# Mutations in a minibinder against a Caballeronia hydrogenase maturation factor

Target sequence: MKRTYAYRGFSIVVETDAAIESSRKTTVGSTDGYFAIVQIATLEGEPITSPVRLTAFGERPFATEADTLMAGHSAGQRIIEDVLNADRDGQSDARK

Starting binder sequence: NSEDEYEEEGEFEAWFELKNGEILKIRFKYKLKRDKNGNPIEMEILKSEGSKELAEEIREYRQ

Backbone model:
Amino acid sequence: MKRTYAYRGFSIVVETDAAIESSRKTTVGSTDGYFAIVQIATLEGEPITSPVRLTAFGERPFATEADTLMAGHSAGQRIIEDVLNADRDGQSDARK
Amino acid sequence: NSEDEYEEEGEFEAWFELKNGEILKIRFKYKLKRDKNGNPIEMEILKSEGSKELAEEIREYRQ
Repeated sequence: MKRTYAYRGFSIVVETDAAIESSRKTTVGSTDGYFAIVQIATLEGEPITSPVRLTAFGERPFATEADTLMAGHSAGQRIIEDVLNADRDGQSDARK
Repeated sequence: NSEDEYEEEGEFEAWFELKNGEILKIRFKYKLKRDKNGNPIEMEILKSEGSKELAEEIREYRQ
């Protein structure tokens, strides 16, 4: 599954990738969840970074596609926020 | 009533390759709200560590 989000002048592309490399039906751990692949690009569509591969803690796949999409979207937003905050606002806390 | 929502904290990891071929890791700490059935409702990233090099590449594109 692949979703594209616009955020603060960037595009966040989140793709879910099944946590299997089964070329055929396997019987063990083949579909244990999903990894997220996150690409940050300009609004013009130009990729800014290499794809970023997200896993749950310990290099484990996320349990559900919903968790995977949420993590990918949230991570992408946070990366962009880190860029924008560091650009000018390293002196003021991002606390609420 | 939906007061059975609960929050959990956790970490997830990201891996990326810099322009020079170096592979680095970012760690994200998060707070996640789930409903009583375990569905994710809302995630807040509390902290990101190791993102400085990635952020710098993005800033260079902004010029």

The target, a hydrogenase maturation factor from Caballeronia, presents a strand edge beside a long helix. The first strand of the 63-residue binder pairs with that edge through backbone hydrogen bonds to target Arg53, Thr55 and Phe57. Binder Phe12, Phe28, Pro40, Met43 and Ile45 lie against the target helix between Ala66 and Ile79. The binder's own helix meets target Asp82, Val83 and Asp87 and the loop around Ile48 and Thr49.

All structures and binding effects described here are computed rather than measured. Every mutation is in the binder, and each mutant is compared with the parent sequence, the best design up to that point.

## Phenylalanine 16 to valine, arginine 59 to phenylalanine

This pair is predicted to improve binding. On the first strand, Val16 keeps the contact with target Val52 and adds Ser50, and its branched side chain may suit the strand. In the helix, Phe59 still rests on target Asp87 but cannot form the arginine's salt bridge. Their contributions cannot be separated here, and both are carried forward.

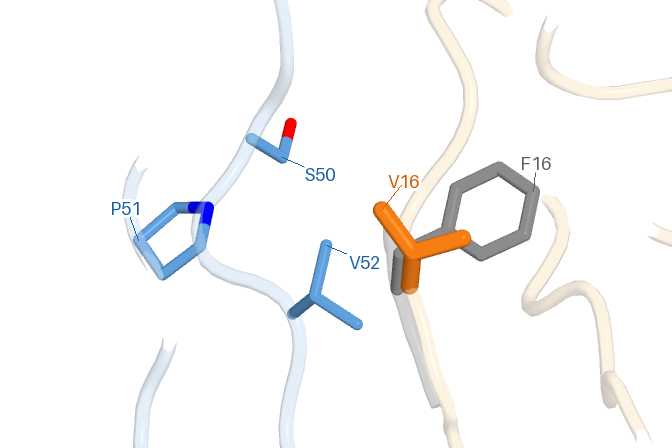
Phenylalanine 16 (gray) to valine (orange), beside target Ser50, Pro51 and Val52 (blue). Each close-up shows one of several predicted models, with close polar atoms joined by dashes; the discussion ignores those that don't recur across predictions.

## Proline 40 to isoleucine, glutamate 42 to asparagine

Predicted binding is much weaker, and the parent sequence stands. The binder docks differently: loop residue 40 leaves target Ala66 and Met70 for Val52, while third-strand residue 42 moves from grazing Met70 to grazing Val52 and Arg53. Proline's rigidity may help position the loop, although neither mutation is isolated.

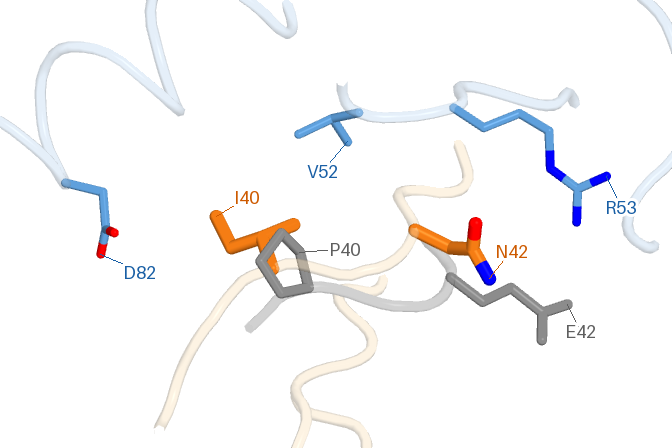
Proline 40 to isoleucine and glutamate 42 to asparagine near target Val52, Arg53 and Asp82, with the old binder superposed on the new pose.

## Tryptophan 15 to tyrosine, isoleucine 41 to leucine

Predicted binding is essentially unchanged, so neither mutation is kept. Binder Tyr15 preserves the backbone pairing with target Arg53 and adds a hydrogen bond to Glu59, with no evident net benefit. On the third strand, residue 41 only brushes target Met70 in either form.

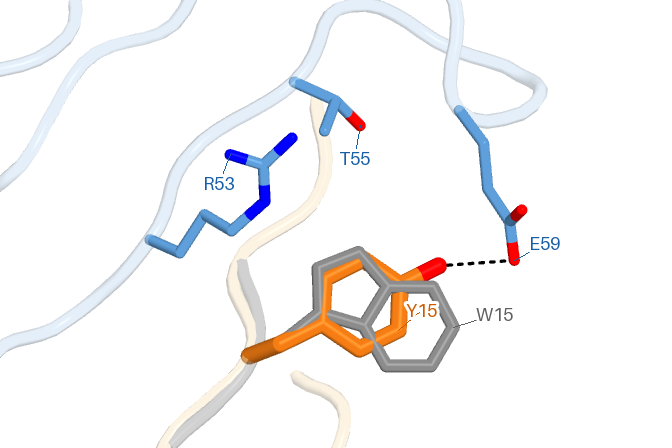
Tryptophan 15 to tyrosine, with target Arg53, Thr55 and Glu59.

## Glutamate 17 to glutamine, isoleucine 45 to glutamine, serine 51 to asparagine

By the model, this mutant is far less likely to bind, and it is discarded. Two backbone hydrogen bonds disappear, from binder residue 17 to target Ser50 and from binder residue 45 to target Arg78. Binder Gln45 gains hydrogen bonds to target Ser74, and binder Asn51 retains the bond to Asp82. Burying a polar amide in place of isoleucine may cost more than the new bonds return.

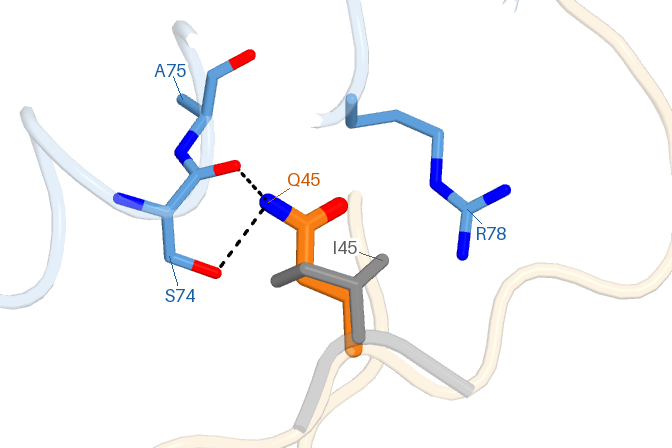
Isoleucine 45 to glutamine, with target Ser74, Ala75 and Arg78.

## Phenylalanine 12 to glutamine

This single mutation is predicted to impair binding and is rejected. Binder Phe12 sits among target Leu54, Phe62, Ala71 and Ala75, between the strand and the helix. With Gln12 the binder shifts, and the side chain meets target Arg78 instead. The hydrophobic pocket probably needs a nonpolar occupant to hold the binder in place.

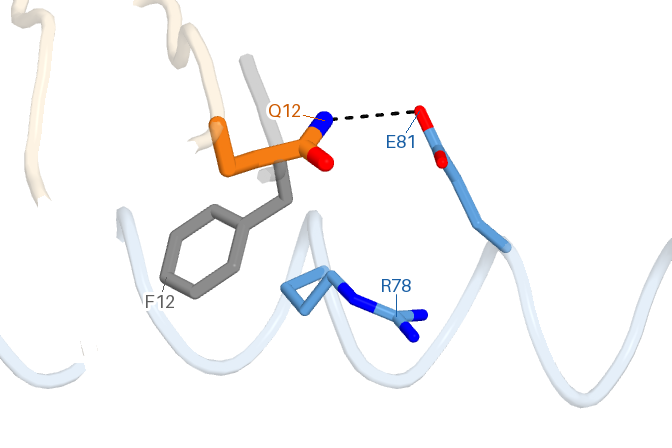
Phenylalanine 12 to glutamine near target Arg78 and Glu81, with the old binder superposed on the new pose.

## Glutamate 3 to proline, glutamate 13 to aspartate, tyrosine 61 to phenylalanine

Predicted binding is stronger, and all three mutations enter the parent sequence. Binder Asp13 keeps the backbone pairing with target Thr55 but gives up contacts with Phe57, Gly58 and Glu59. Lacking the hydroxyl, binder Phe61 loses a hydrogen bond to target Glu46. Loop residue 3 has no stable contact before or after. These contacts do not explain the gain.

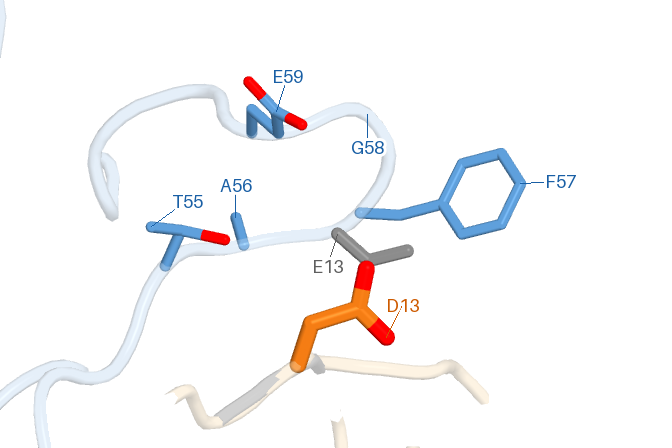
Glutamate 13 to aspartate, with target Thr55 through Glu59.

## Isoleucine 23 to glutamate

The model makes this mutant more likely to bind, and it becomes the parent sequence. Neither side chain at this second-strand position engages the target, yet binder Ile58 now reaches target Phe10, and binder Phe61 reaches target Thr42 and Glu46. The effect is presumably indirect, perhaps through the seating of the binder helix.

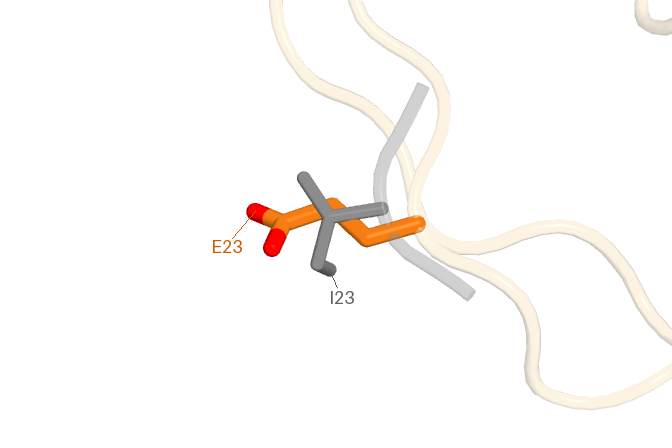
Isoleucine 23 to glutamate, with no target residue near enough to draw.

## Tryptophan 15 to phenylalanine, asparagine 20 to aspartate, leucine 32 to isoleucine

Predicted binding is reduced, and the mutant is dropped. Binder Phe15 adds packing against target Thr55 and Glu59, binder Ile32 settles onto target Met70, and loop residue 20 stays out of the interface. The binder helix, however, loses its new contacts with target Phe10, Thr42 and Glu46, which may outweigh these gains.

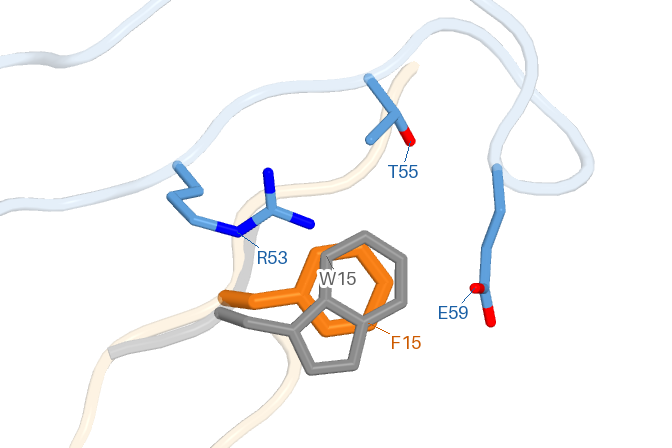
Tryptophan 15 to phenylalanine, with target Arg53, Thr55 and Glu59.

## Tryptophan 15 to phenylalanine, isoleucine 41 to leucine

This pair leaves predicted binding about the same and is not retained. Binder Phe15 again pairs with target Arg53 and lies against Thr55 and Glu59, while binder Leu41 hardly reaches Met70. Position 15 seems tolerant of different aromatic rings, which suggests that the preceding loss involves position 20 or 32.

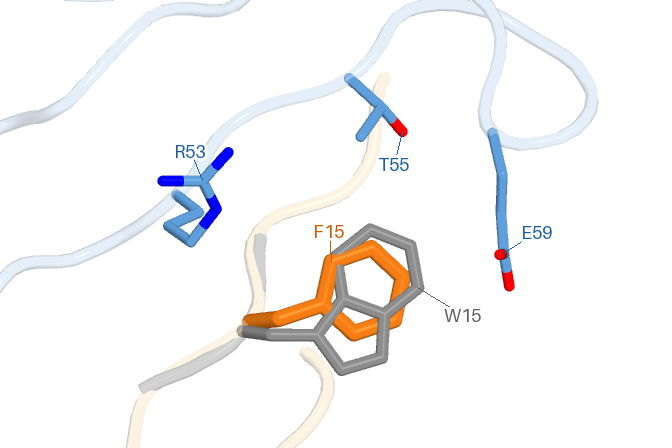
Tryptophan 15 to phenylalanine, beside target Arg53, Thr55 and Glu59.

## Glutamate 57 to tyrosine

Predicted binding is weaker, so the glutamate stays. Binder Glu57 only skims target Thr49, and the tyrosine finds no lasting partner. Along the same helix, Leu54, Ile58 and Phe61 lose target Thr49, Phe10 and Thr42, respectively. A peripheral residue thus appears able to influence how its neighbours pack.

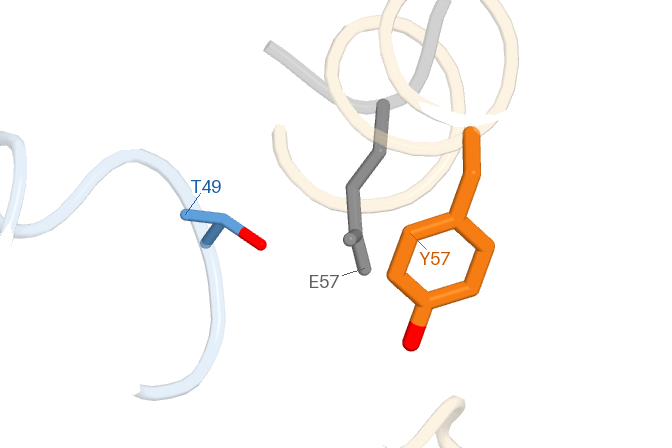
Glutamate 57 to tyrosine, with target Thr49.

## Tryptophan 15 to phenylalanine, glutamate 17 to aspartate, alanine 55 to leucine

The mutant is about as likely to bind as the parent sequence, by the model, and is not adopted. Binder Asp17 keeps the backbone bond to target Ser50, binder Leu55 stays on Asp82 and Val83, and binder Phe15 again adds packing. Binder Glu57 gains hydrogen bonds to target Ser50, while binder Ser48 and Ser51 lose theirs to Arg78 and Asp82, respectively. These changes may cancel.

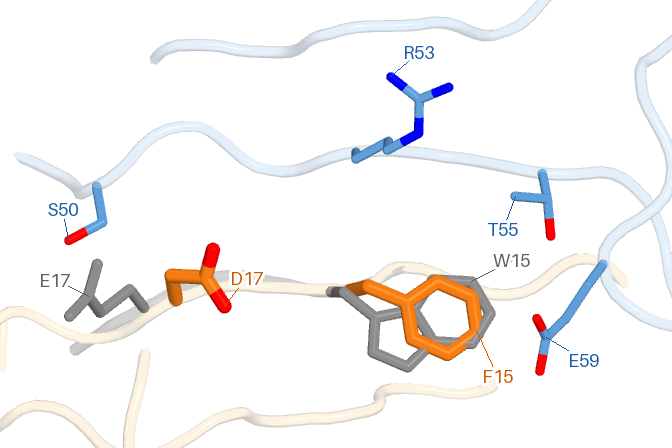
Tryptophan 15 to phenylalanine and glutamate 17 to aspartate, with target Ser50, Arg53, Thr55 and Glu59.

## Tryptophan 15 to phenylalanine, glutamate 57 to tyrosine

Together these mutations are predicted to impair binding, and neither is kept. Although binder Arg62 gains target Ile48, the helix again loses packing on target Thr49 and Phe10, and binder Ser48 loses its bond to Asp82. The resemblance to Tyr57 alone points to the tyrosine as the likelier cause.

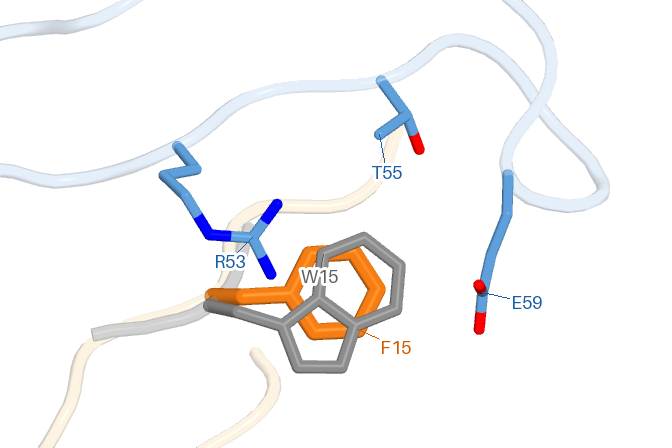
Tryptophan 15 to phenylalanine, near target Arg53, Thr55 and Glu59.

## Aspartate 13 to tyrosine

Predicted binding is reduced, and the aspartate remains. Binder Tyr13 keeps the pairing with target Thr55 and packs against Phe57, whose backbone now bonds to binder Glu11. At the other end of the interface, the binder helix loses contacts with target Phe10, Thr42 and Glu46. A closer fit at one end may loosen the other.

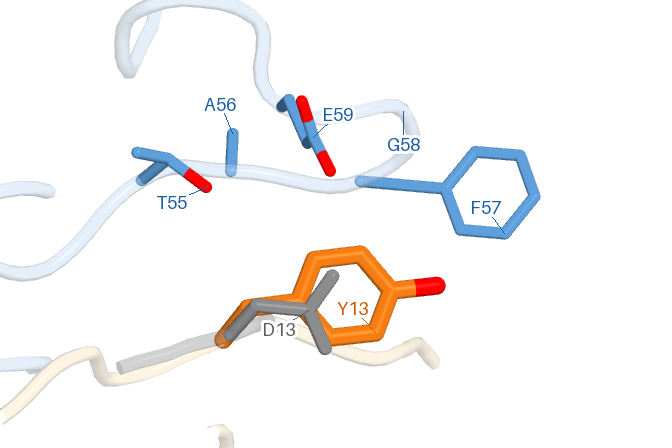
Aspartate 13 to tyrosine, with target Thr55 through Glu59.

## Glutamate 17 to aspartate, lysine 47 to alanine, alanine 55 to leucine

This mutant is less likely to bind, by the model, and is set aside. New salt bridges join binder Asp17 to target Arg53 and binder Arg62 to target Asp87. However, the binder's serines again lose bonds to target Arg78 and Asp82, and binder Ile58 leaves Phe10. Because Asp17 and Leu55 are tolerated alongside Phe15, suspicion falls on Ala47, although residue 47 only grazes target Arg78 in either form.

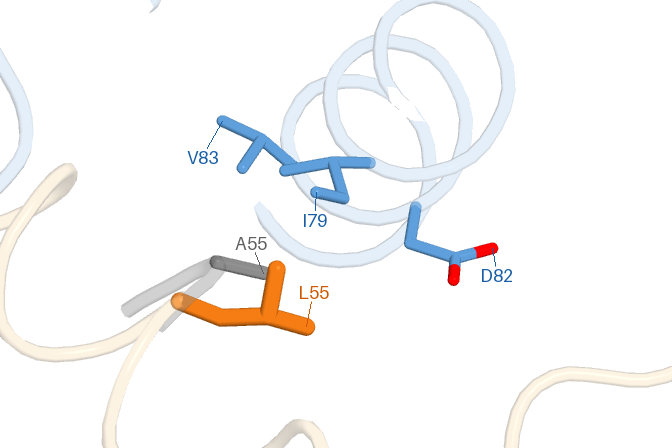
Alanine 55 to leucine, with target Ile79, Asp82 and Val83.

## Alanine 14 to methionine, proline 40 to glutamine, alanine 55 to arginine

Predicted binding is far weaker, and all three are rejected. Binder Met14 reaches beyond target Leu54 to Val52 and Ile79, but neighbouring Trp15 loses its backbone bond to target Arg53, as though the added bulk pries the strands apart. Binder Gln40 exchanges target Ala66 for Asp67, and binder Arg55 exchanges target Asp82 for Ala86. Any of the three could contribute.

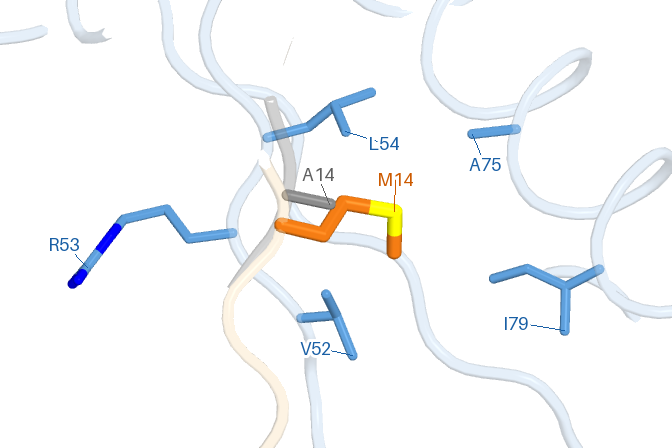
Alanine 14 to methionine, with target Val52, Arg53, Leu54, Ala75 and Ile79.

## Proline 40 to tryptophan, glutamine 63 to glutamate

These mutations are predicted to impair binding severely and are discarded. Binder Trp40 contacts target Phe62, Asp67 and Met70, but the salt bridge between binder Arg34 and target Asp67 breaks, possibly through crowding. The binder's last residue loses a marginal contact with target Arg95.

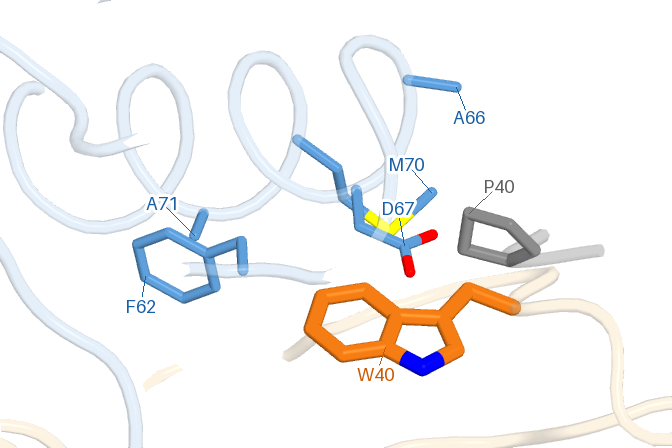
Proline 40 to tryptophan, with target Phe62, Ala66, Asp67, Met70 and Ala71.

## Phenylalanine 28 to tyrosine, glutamate 57 to isoleucine

Predicted binding is greatly reduced, and the parent sequence is retained. Second-strand Tyr28 keeps target Ala75 and Arg78 but loses Ile79, while binder Ile57 makes no stable contact. Binder Ala14, Val16 and Ile45 each lose an interaction too. A hydroxyl may fit poorly against this largely nonpolar patch, but replacing Glu57 could also contribute, as it does with tyrosine.

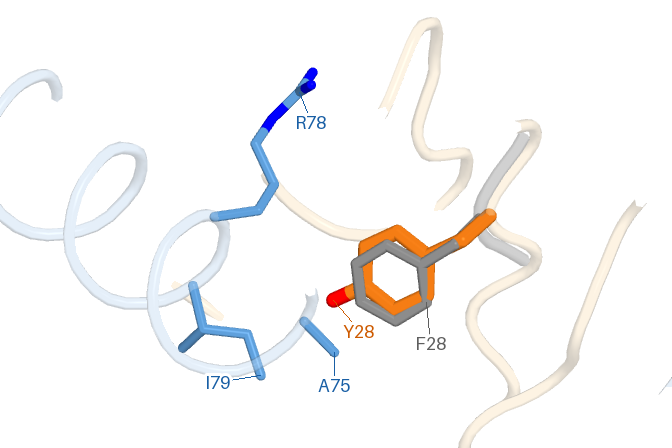
Phenylalanine 28 to tyrosine, with target Ala75, Arg78 and Ile79.

## Aspartate 13 to glutamate, methionine 43 to tyrosine, phenylalanine 59 to arginine

By the model, this mutant is less likely to bind, so it is not kept. The two reversions restore contacts from binder Glu13 to target Phe57 and Glu59, and the salt bridge from binder Arg59 to target Asp87. Third-strand Tyr43 trades target Ser74 for Asp67, and binder Ala14 loses Leu54. Flexible methionine may fit the helix better, but the reversions confound the comparison.

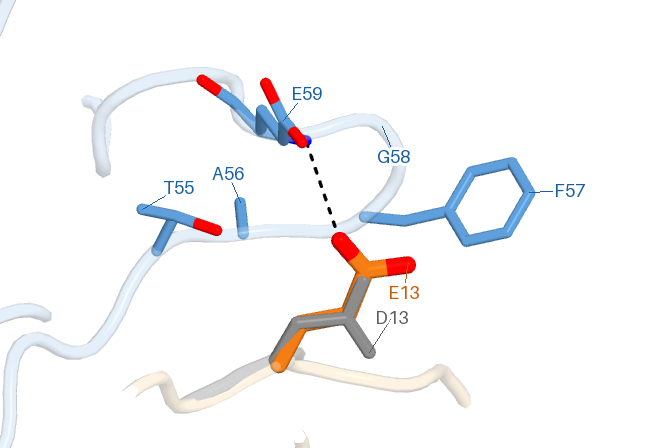
Aspartate 13 to glutamate, with target Thr55 through Glu59.

## The resulting design and what the predictions favor

Best binder sequence: NSPDEYEEEGEFDAWVELKNGEELKIRFKYKLKRDKNGNPIEMEILKSEGSKELAEEIFEFRQ

This design carries Pro3, Asp13, Val16, Glu23, Phe59 and Phe61. Its predicted binding is much stronger than that of the starting sequence, and its interface is modelled with confidence.

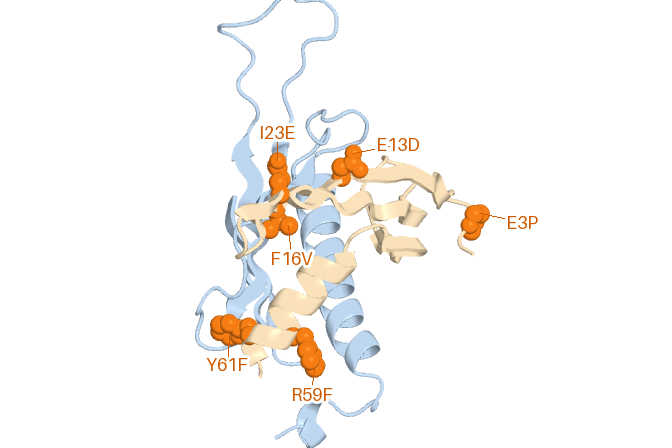
The final complex, with the target in pale blue, the binder in pale orange and side chains that differ from the start as orange spheres.

The predictions favor a binder strand that pairs with target Arg53 and Thr55 and places Phe12 in the hydrophobic pocket. Along that strand, the best design has a short acidic residue at 13, alanine at 14 and valine at 16, while position 15 accepts any of the three aromatic residues tried.

Against the target helix, they favor nonpolar binder Phe28, Met43 and Ile45, bordered by the salt bridge from binder Arg34 to target Asp67 and hydrogen bonds from binder Ser48 and Ser51 to target Asp82. Pro40 appears worth keeping, since every mutant replacing it fares far worse, though always with other mutations present. In the binder helix, hydrophobic Leu54, Ile58 and Phe61 cover the target surface around Phe10, Ile48 and Thr49, apparently with indirect help from glutamates at 23 and 57.

The predictions disfavor glutamine at 12 and tyrosine at 13 or 57. Less certainly, they also disfavor added polarity at 28 or 45 and added bulk at 14 or 43. New local contacts are a poor guide on this target when they come at the expense of the strand pairing or the packing of the binder helix.